Reshaping a nanobody against a type III secretion chaperone

The surface this nanobody covered was a stretch of beta strands and adjoining loops on a type III secretion system chaperone from Sutterella sp. Nothing was measured: all structures and effects on binding were computed predictions.

Target sequence: MDFPTLVSDLGRRLGLSLNLEENGSCGVTFGDDEIGMELVDGRLFLISHLASSLGHETDCARLLNAAHMGLESGFANFGIDEAAGEFTLTRTLEGSMSQETFEKALVLFVRSVRYWKAWLTLPASEQSAQIEPFDLNFTMLRI

Starting binder: EVQLVESGGGVVQPGGSLRLSCVASRISNELFSMAWYRQTPGNQRDWLATITSGGTTNYADSVKGRFTVSRDNAKNTVYLQMNSLRPEDTALYYCRDAIRNYWGQGTLVTVSS

Numbering runs sequentially along each chain, without an antibody scheme. Changes were always in the binder, and the residues they touched were the target's. Each variant was compared with its parent, the best design up to that point.

The first variant combined Ser33Arg in the binding loop CDR1 with Ala98Leu and Tyr102Thr in CDR3. The old residues' contacts were unknown, since the starting binder could not be placed reliably. With these changes, predicted affinity rose sharply, and the variant became the parent. Arg33 formed salt bridges with target Glu34 and Glu86, while Leu98 lay against His49 and Ala84 and hydrogen-bonded to His49 through its backbone. Thr102 made no lasting contact. Charge pairing and added packing may both have helped.

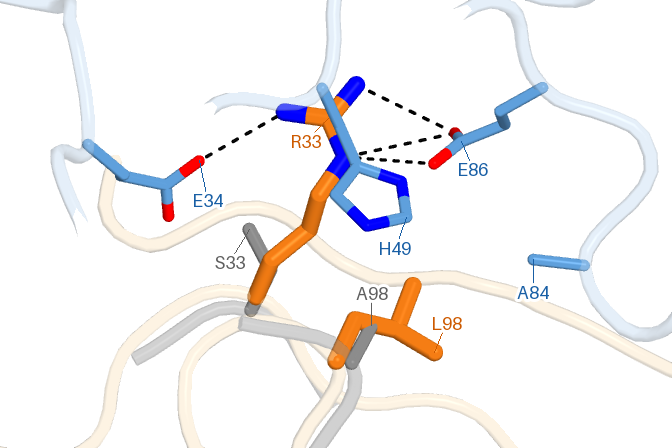
Ser33Arg and Ala98Leu near target Glu34, His49, Ala84 and Glu86, with old side chains gray, new ones orange and target residues blue. Dashes in these pictures mark polar contacts in a single prediction; the description keeps to bonds found in a majority of the models.

Ser28Ile, Arg33Val and Leu98Val replaced a serine hydrogen-bonded to target Glu21 and the two residues beside His49. The predicted interaction suffered badly, and no dependable binding arrangement emerged. Lost polar bonds and a shorter reach at position 98 were plausible causes.

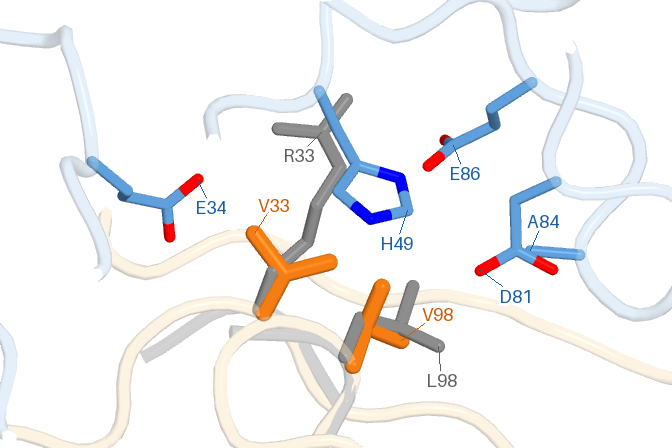
Arg33Val and Leu98Val laid onto the parent's pose, near target Glu34, His49 and Glu86.

Glu30Gln and Thr102Tyr altered two residues with no stable hold on the target. All told, this variant was predicted to bind more strongly, and both changes were carried forward. Gln30 hydrogen-bonded to target Thr29, and the restored Tyr102 rested against Glu21 and Asn23, bonding to the latter. Either could have helped, as could removing a negative charge near an acidic surface.

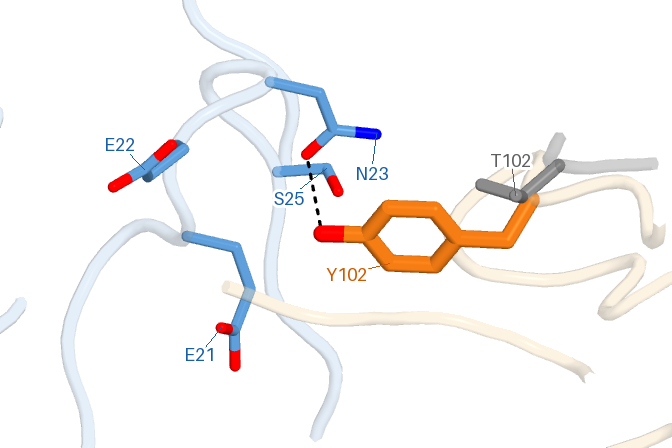
Thr102Tyr beside target Glu21, Glu22, Asn23 and Ser25.

Next came Phe32Leu, Asn58Thr and Leu98Lys. Phe32 had covered target Gly27 and Val28, Asn58 in CDR2 had grazed Ser52, and Leu98 had met His49 and Ala84. With these on the binder, predicted binding was far down against the parent. Lys98 paired with target Asp81 and Glu86, but the backbone bond to His49 disappeared, as did the bonds from binder Arg96 to Asp81 and binder Tyr37 to Ala83. Those losses may have outweighed the new salt bridges.

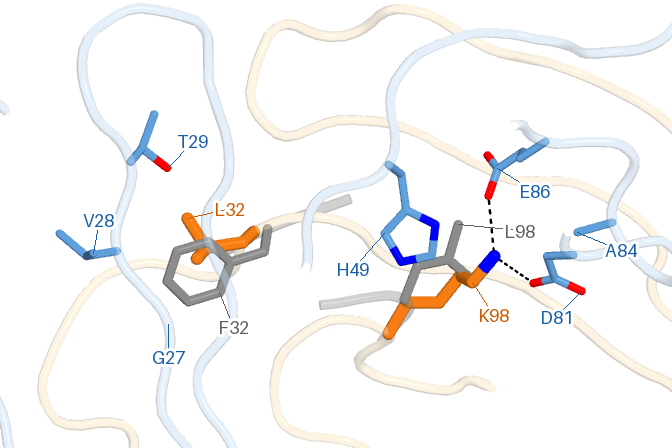
Leu98Lys and Phe32Leu with target Gly27, Val28, His49, Asp81 and Glu86.

Phe32Leu, Asn58Thr and Leu98Lys were then tried with Arg33Ser, replacing the arginine that bridged target Glu34 and Glu86. If all four went ahead, the prediction ran, the parent would be outperformed, and this variant took its place. The binder shifted, Ser33 hydrogen-bonded to target Glu34, and Lys98 paired with Glu86 while keeping the backbone bond to His49.

Only position 33 separated this variant from the preceding one. Arg33 had served well alongside Leu98, but may have competed with Lys98 for the same acidic patch. A residue's value can depend on its neighbors.

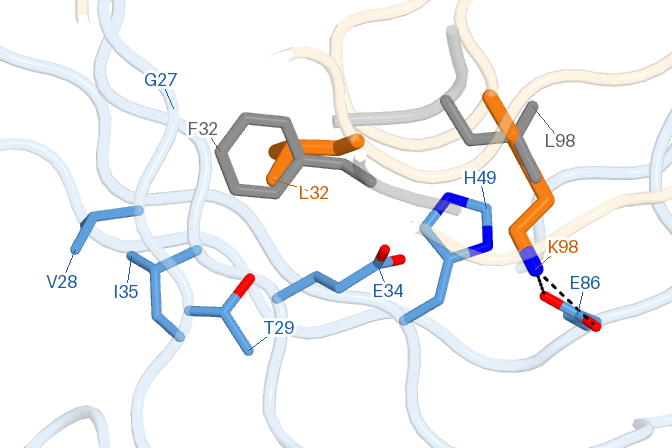
Leu98Lys and Phe32Leu with target Gly27, Glu34, His49 and Glu86.

Arg26Ile, Ser28Leu and Arg100Ala followed. Arg26 had touched target Asn23, Ser28 had bonded to the backbone of Asn19 and Gly27, and Arg100 had bonded to Ser25 while lying across Gly36 and Glu38. When these changes went in, predicted affinity fell steeply. The binder could no longer be placed with confidence, perhaps because nonpolar side chains could not replace the hydrogen bonds.

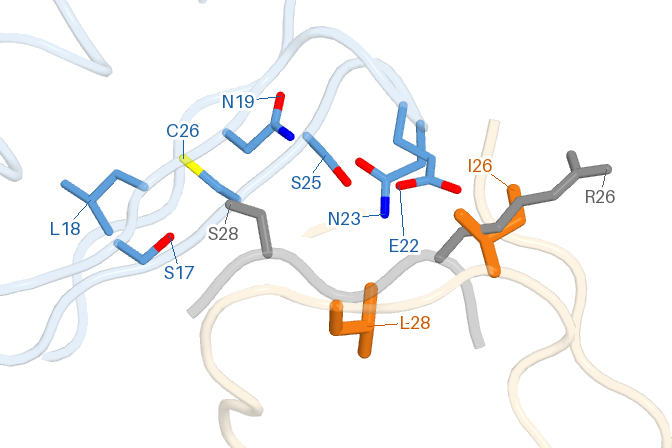
Ser28Leu and Arg26Ile near target Asn19, Asn23 and Cys26.

Arg26Ile, Ser28Thr, Ser33Gly and Lys98Arg altered contacts with target Asn23, Asn19, Glu34 and Glu86, respectively. The modelled interaction suffered greatly, leaving no trustworthy complex. Glycine lacks serine's hydroxyl and arginine presents its charge differently from lysine, but no single cause could be isolated.

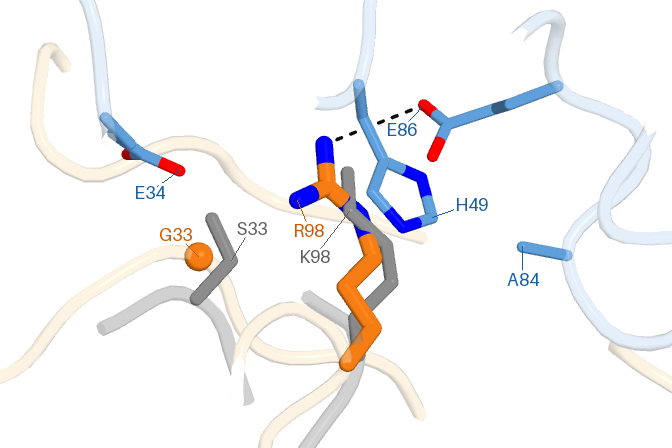
Lys98Arg and Ser33Gly near target Glu34, His49, Ala84 and Glu86.

Asn29Asp and Ile99Leu were chemically modest changes. Asn29 had touched target Leu18 and bonded to the Gly27 backbone, while Ile99 had nestled against Ile47 and His49. Overall, the variant was predicted to bind much more weakly. Asp29 kept the bond, but Leu99 moved to target Glu34, Ile35 and Gly36, and binder Ser28 lost its backbone pairing with Gly27. Both loops appeared to have been disturbed.

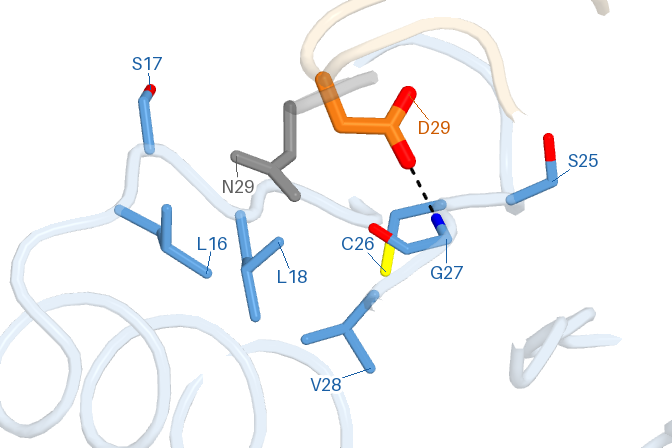
Asn29Asp beside target Leu18, Cys26 and Gly27.

Asn29Phe and Lys98Asp replaced the partners of target Gly27 and Glu86, while Gly54Arg and Thr56Lys altered CDR2 positions without persistent contacts. This set left computed binding far below the parent's, with no credible placement. Aspartate at position 98 would probably have repelled target Glu86, though the other changes may have contributed.

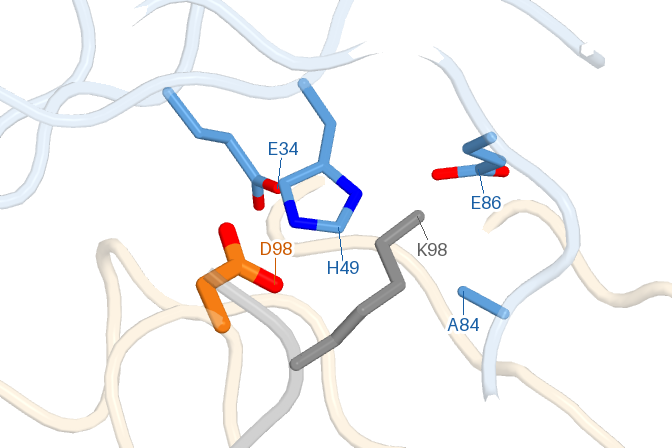
Lys98Asp laid onto the parent's pose, near target Glu34, His49 and Glu86.

Ser53His, Arg96Ser and Ile99Thr involved hydrogen bonds to target Glu34, the salt bridge to Asp81 and the packing against Ile47 and His49. If these went ahead, the parent was expected to remain by far the better binder. The variant's position was uncertain, possibly because it had given up both a charge pair and nonpolar surface.

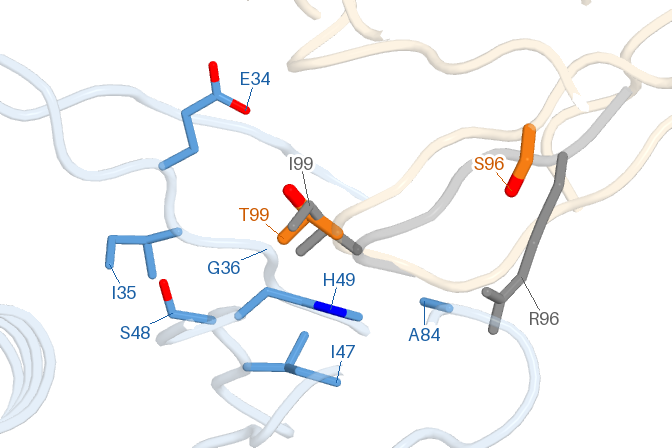
Ile99Thr and Arg96Ser with target Glu34, Ile47, His49 and Ala84.

Ser28Thr, Asn29Asp and Leu32Phe changed three residues around target Gly27, and Ile99Leu changed the one against Ile47. Once they were introduced, predicted affinity dropped sharply, and no clear binding mode remained. Phe32 had been present in earlier parents, so suspicion fell more on the already unfavorable pairing of Asp29 and Leu99.

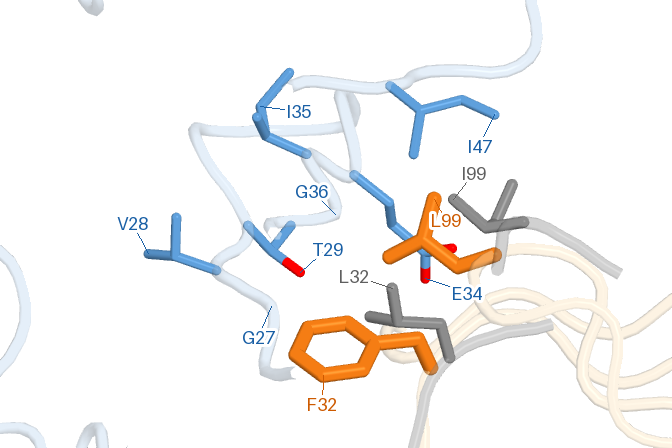
Ile99Leu and Leu32Phe near target Gly27, Val28, Glu34 and Ile47.

Arg96Lys and Arg100Lys exchanged the arginines facing target Asp81 and the patch of Ser25, Gly36 and Glu38. The predicted interaction suffered heavily. Lys96 retained the salt bridge, but Lys100 only brushed Glu38 and made no bond to Ser25. This suggested that position 100 used arginine's broad, hydrogen-bonding tip as well as its charge.

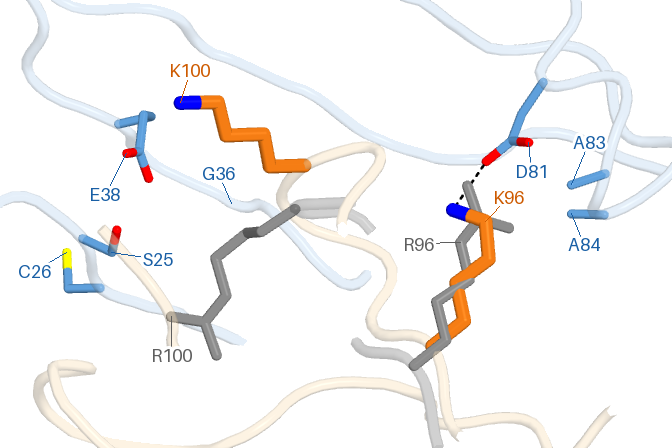
Arg100Lys and Arg96Lys with target Ser25, Glu38, Asp81 and Ala83.

Ser28Leu and Asn29Leu replaced two small polar residues bonded to the target backbone at Asn19 and Gly27. Taken together, they gave a variant predicted to bind far more weakly, whose location was unresolved. Exposed backbone offers hydrogen bonds that a leucine side chain cannot make, which probably explained the decline.

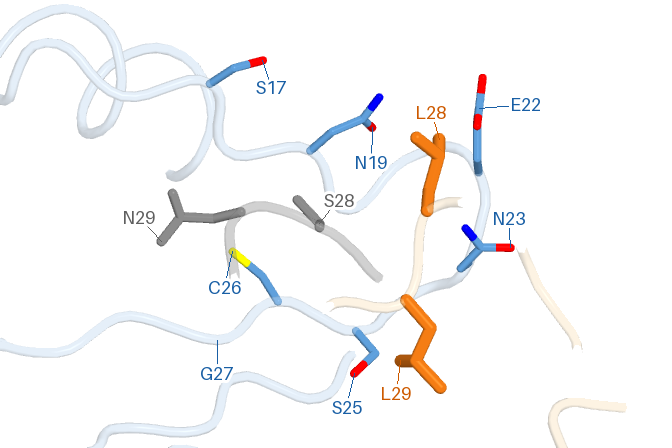
Ser28Leu and Asn29Leu laid onto the parent's pose, near target Asn19, Cys26 and Gly27.

Arg96His and Arg100Ser changed the partners of target Asp81 and Ser25. With this pair on the binder, modelled binding was down by a wide margin, and no contacts could be trusted. The shorter, largely uncharged side chains presumably served target Asp81 and Glu38 poorly.

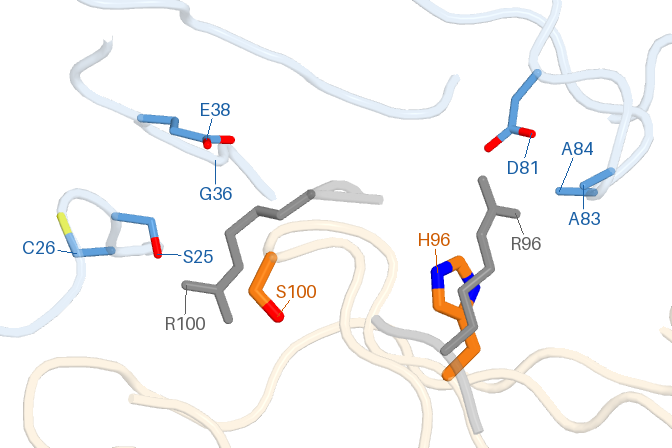
Arg100Ser and Arg96His near target Ser25, Gly36, Glu38 and Asp81.

Ser33Ile and Arg96Val replaced the hydroxyl bonded to target Glu34 and the charge paired with Asp81. Were both adopted, the parent would be much the stronger binder, according to the prediction. No convincing complex formed, perhaps because branched hydrocarbons offered those carboxylates nothing to bond with.

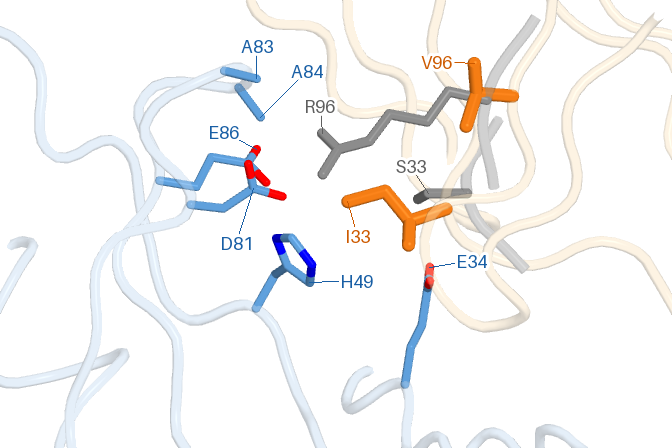
Ser33Ile and Arg96Val near target Glu34, His49 and Asp81.

Gln30Arg, Gly54Ser and Ile99Leu came together. Gln30 had touched target Val28 and bonded to Thr29, Gly54 had no regular partner, and Ile99 had met Ile47 and His49. When these were put in, predicted affinity fell a long way. Arg30 only skimmed Gly27 and Thr29, Ser54 stayed unengaged, Leu99 missed Ile47, and binder Lys98 lost its backbone bond to His49. Looser attachment of both CDR1 and CDR3 was the likely reason.

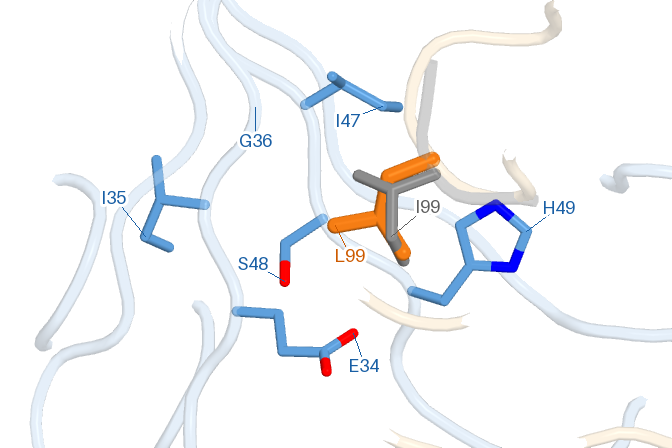
Ile99Leu among target Glu34, Ile35, Ile47, Ser48 and His49.

Arg26Leu, Thr52Tyr, Arg96Trp and Lys98His affected the contact with target Asn23, a glancing touch on Glu34 and the salt bridges to Asp81 and Glu86. The computed interaction suffered severely, and the binder's orientation was left in doubt. Lost positive charge and added bulk could each have been responsible.

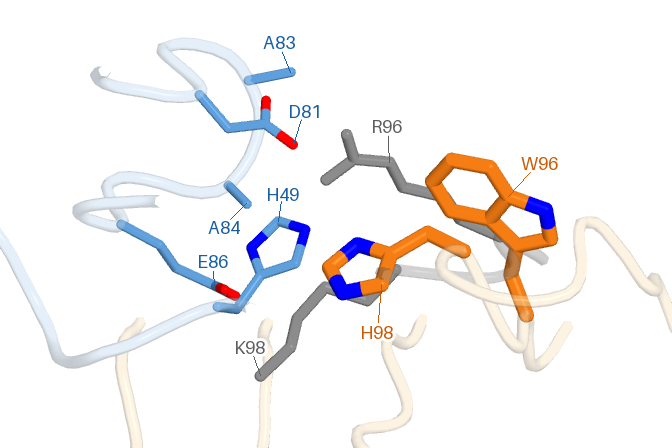
Lys98His and Arg96Trp near target His49, Asp81 and Glu86.

Arg26Gln, Arg96Lys and Ile99Val altered the residues touching target Asn23, Asp81, and Ile47 with His49. All told, the variant was predicted to bind more weakly. Yet all those contacts survived, and Gln26 added a backbone hydrogen bond to Asn23, so the contacts did not explain the result.

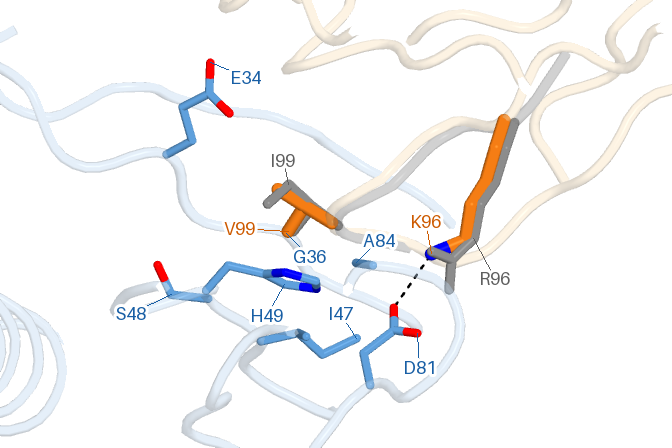
Ile99Val and Arg96Lys with target Ile47, His49 and Asp81.

The best design overall was the fifth variant, predicted to bind far better than the start and with a confidently modelled interface. It carried Glu30Gln, Phe32Leu, Asn58Thr and Ala98Lys, while positions 33 and 102 had returned to serine and tyrosine.

Final binder: EVQLVESGGGVVQPGGSLRLSCVASRISNQLLSMAWYRQTPGNQRDWLATITSGGTTTYADSVKGRFTVSRDNAKNTVYLQMNSLRPEDTALYYCRDKIRNYWGQGTLVTVSS

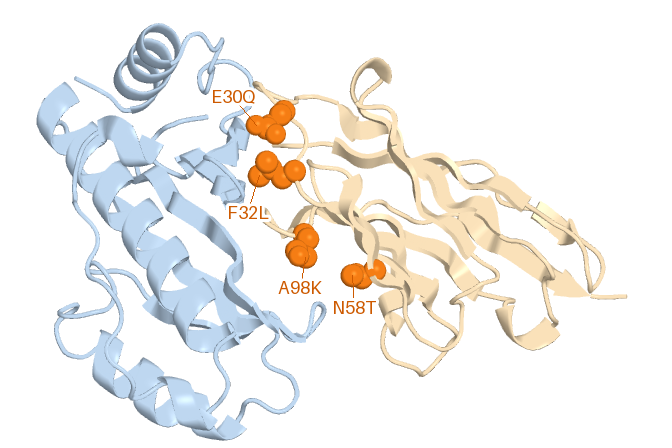
The whole final complex, with the target pale blue, the binder pale orange and side chains that differ from the start as orange spheres.

The predictions favored a binder that met the target's exposed backbone and polar groups with neutral hydrogen-bonding residues: Ser28, Asn29 and Gln30 along target Asn19, Gly27 and Thr29, and Ser33 and Ser53 at target Glu34. In CDR3 they favored positive side chains, with Arg96 at target Asp81, Lys98 at Glu86 and Arg100 spanning Ser25 and Glu38. Binder Ile99 supplied nonpolar packing against target Ile47 and His49. Binder Leu32, Tyr102 and the framework pair Tyr37 and Trp103 added contacts at target Gly27, Glu38 and Ala83, respectively.

The predictions disfavored combinations that put hydrocarbons in place of the polar CDR1 residues, removed CDR3's positive charges or set Arg33 beside Lys98. Even the mild changes Ile99Leu and Arg100Lys appeared only in variants predicted to bind much more weakly. Since changes always came in groups, these preferences were mostly inferences, but they pointed to matching the target's charges while preserving side-chain shape and backbone hydrogen bonds.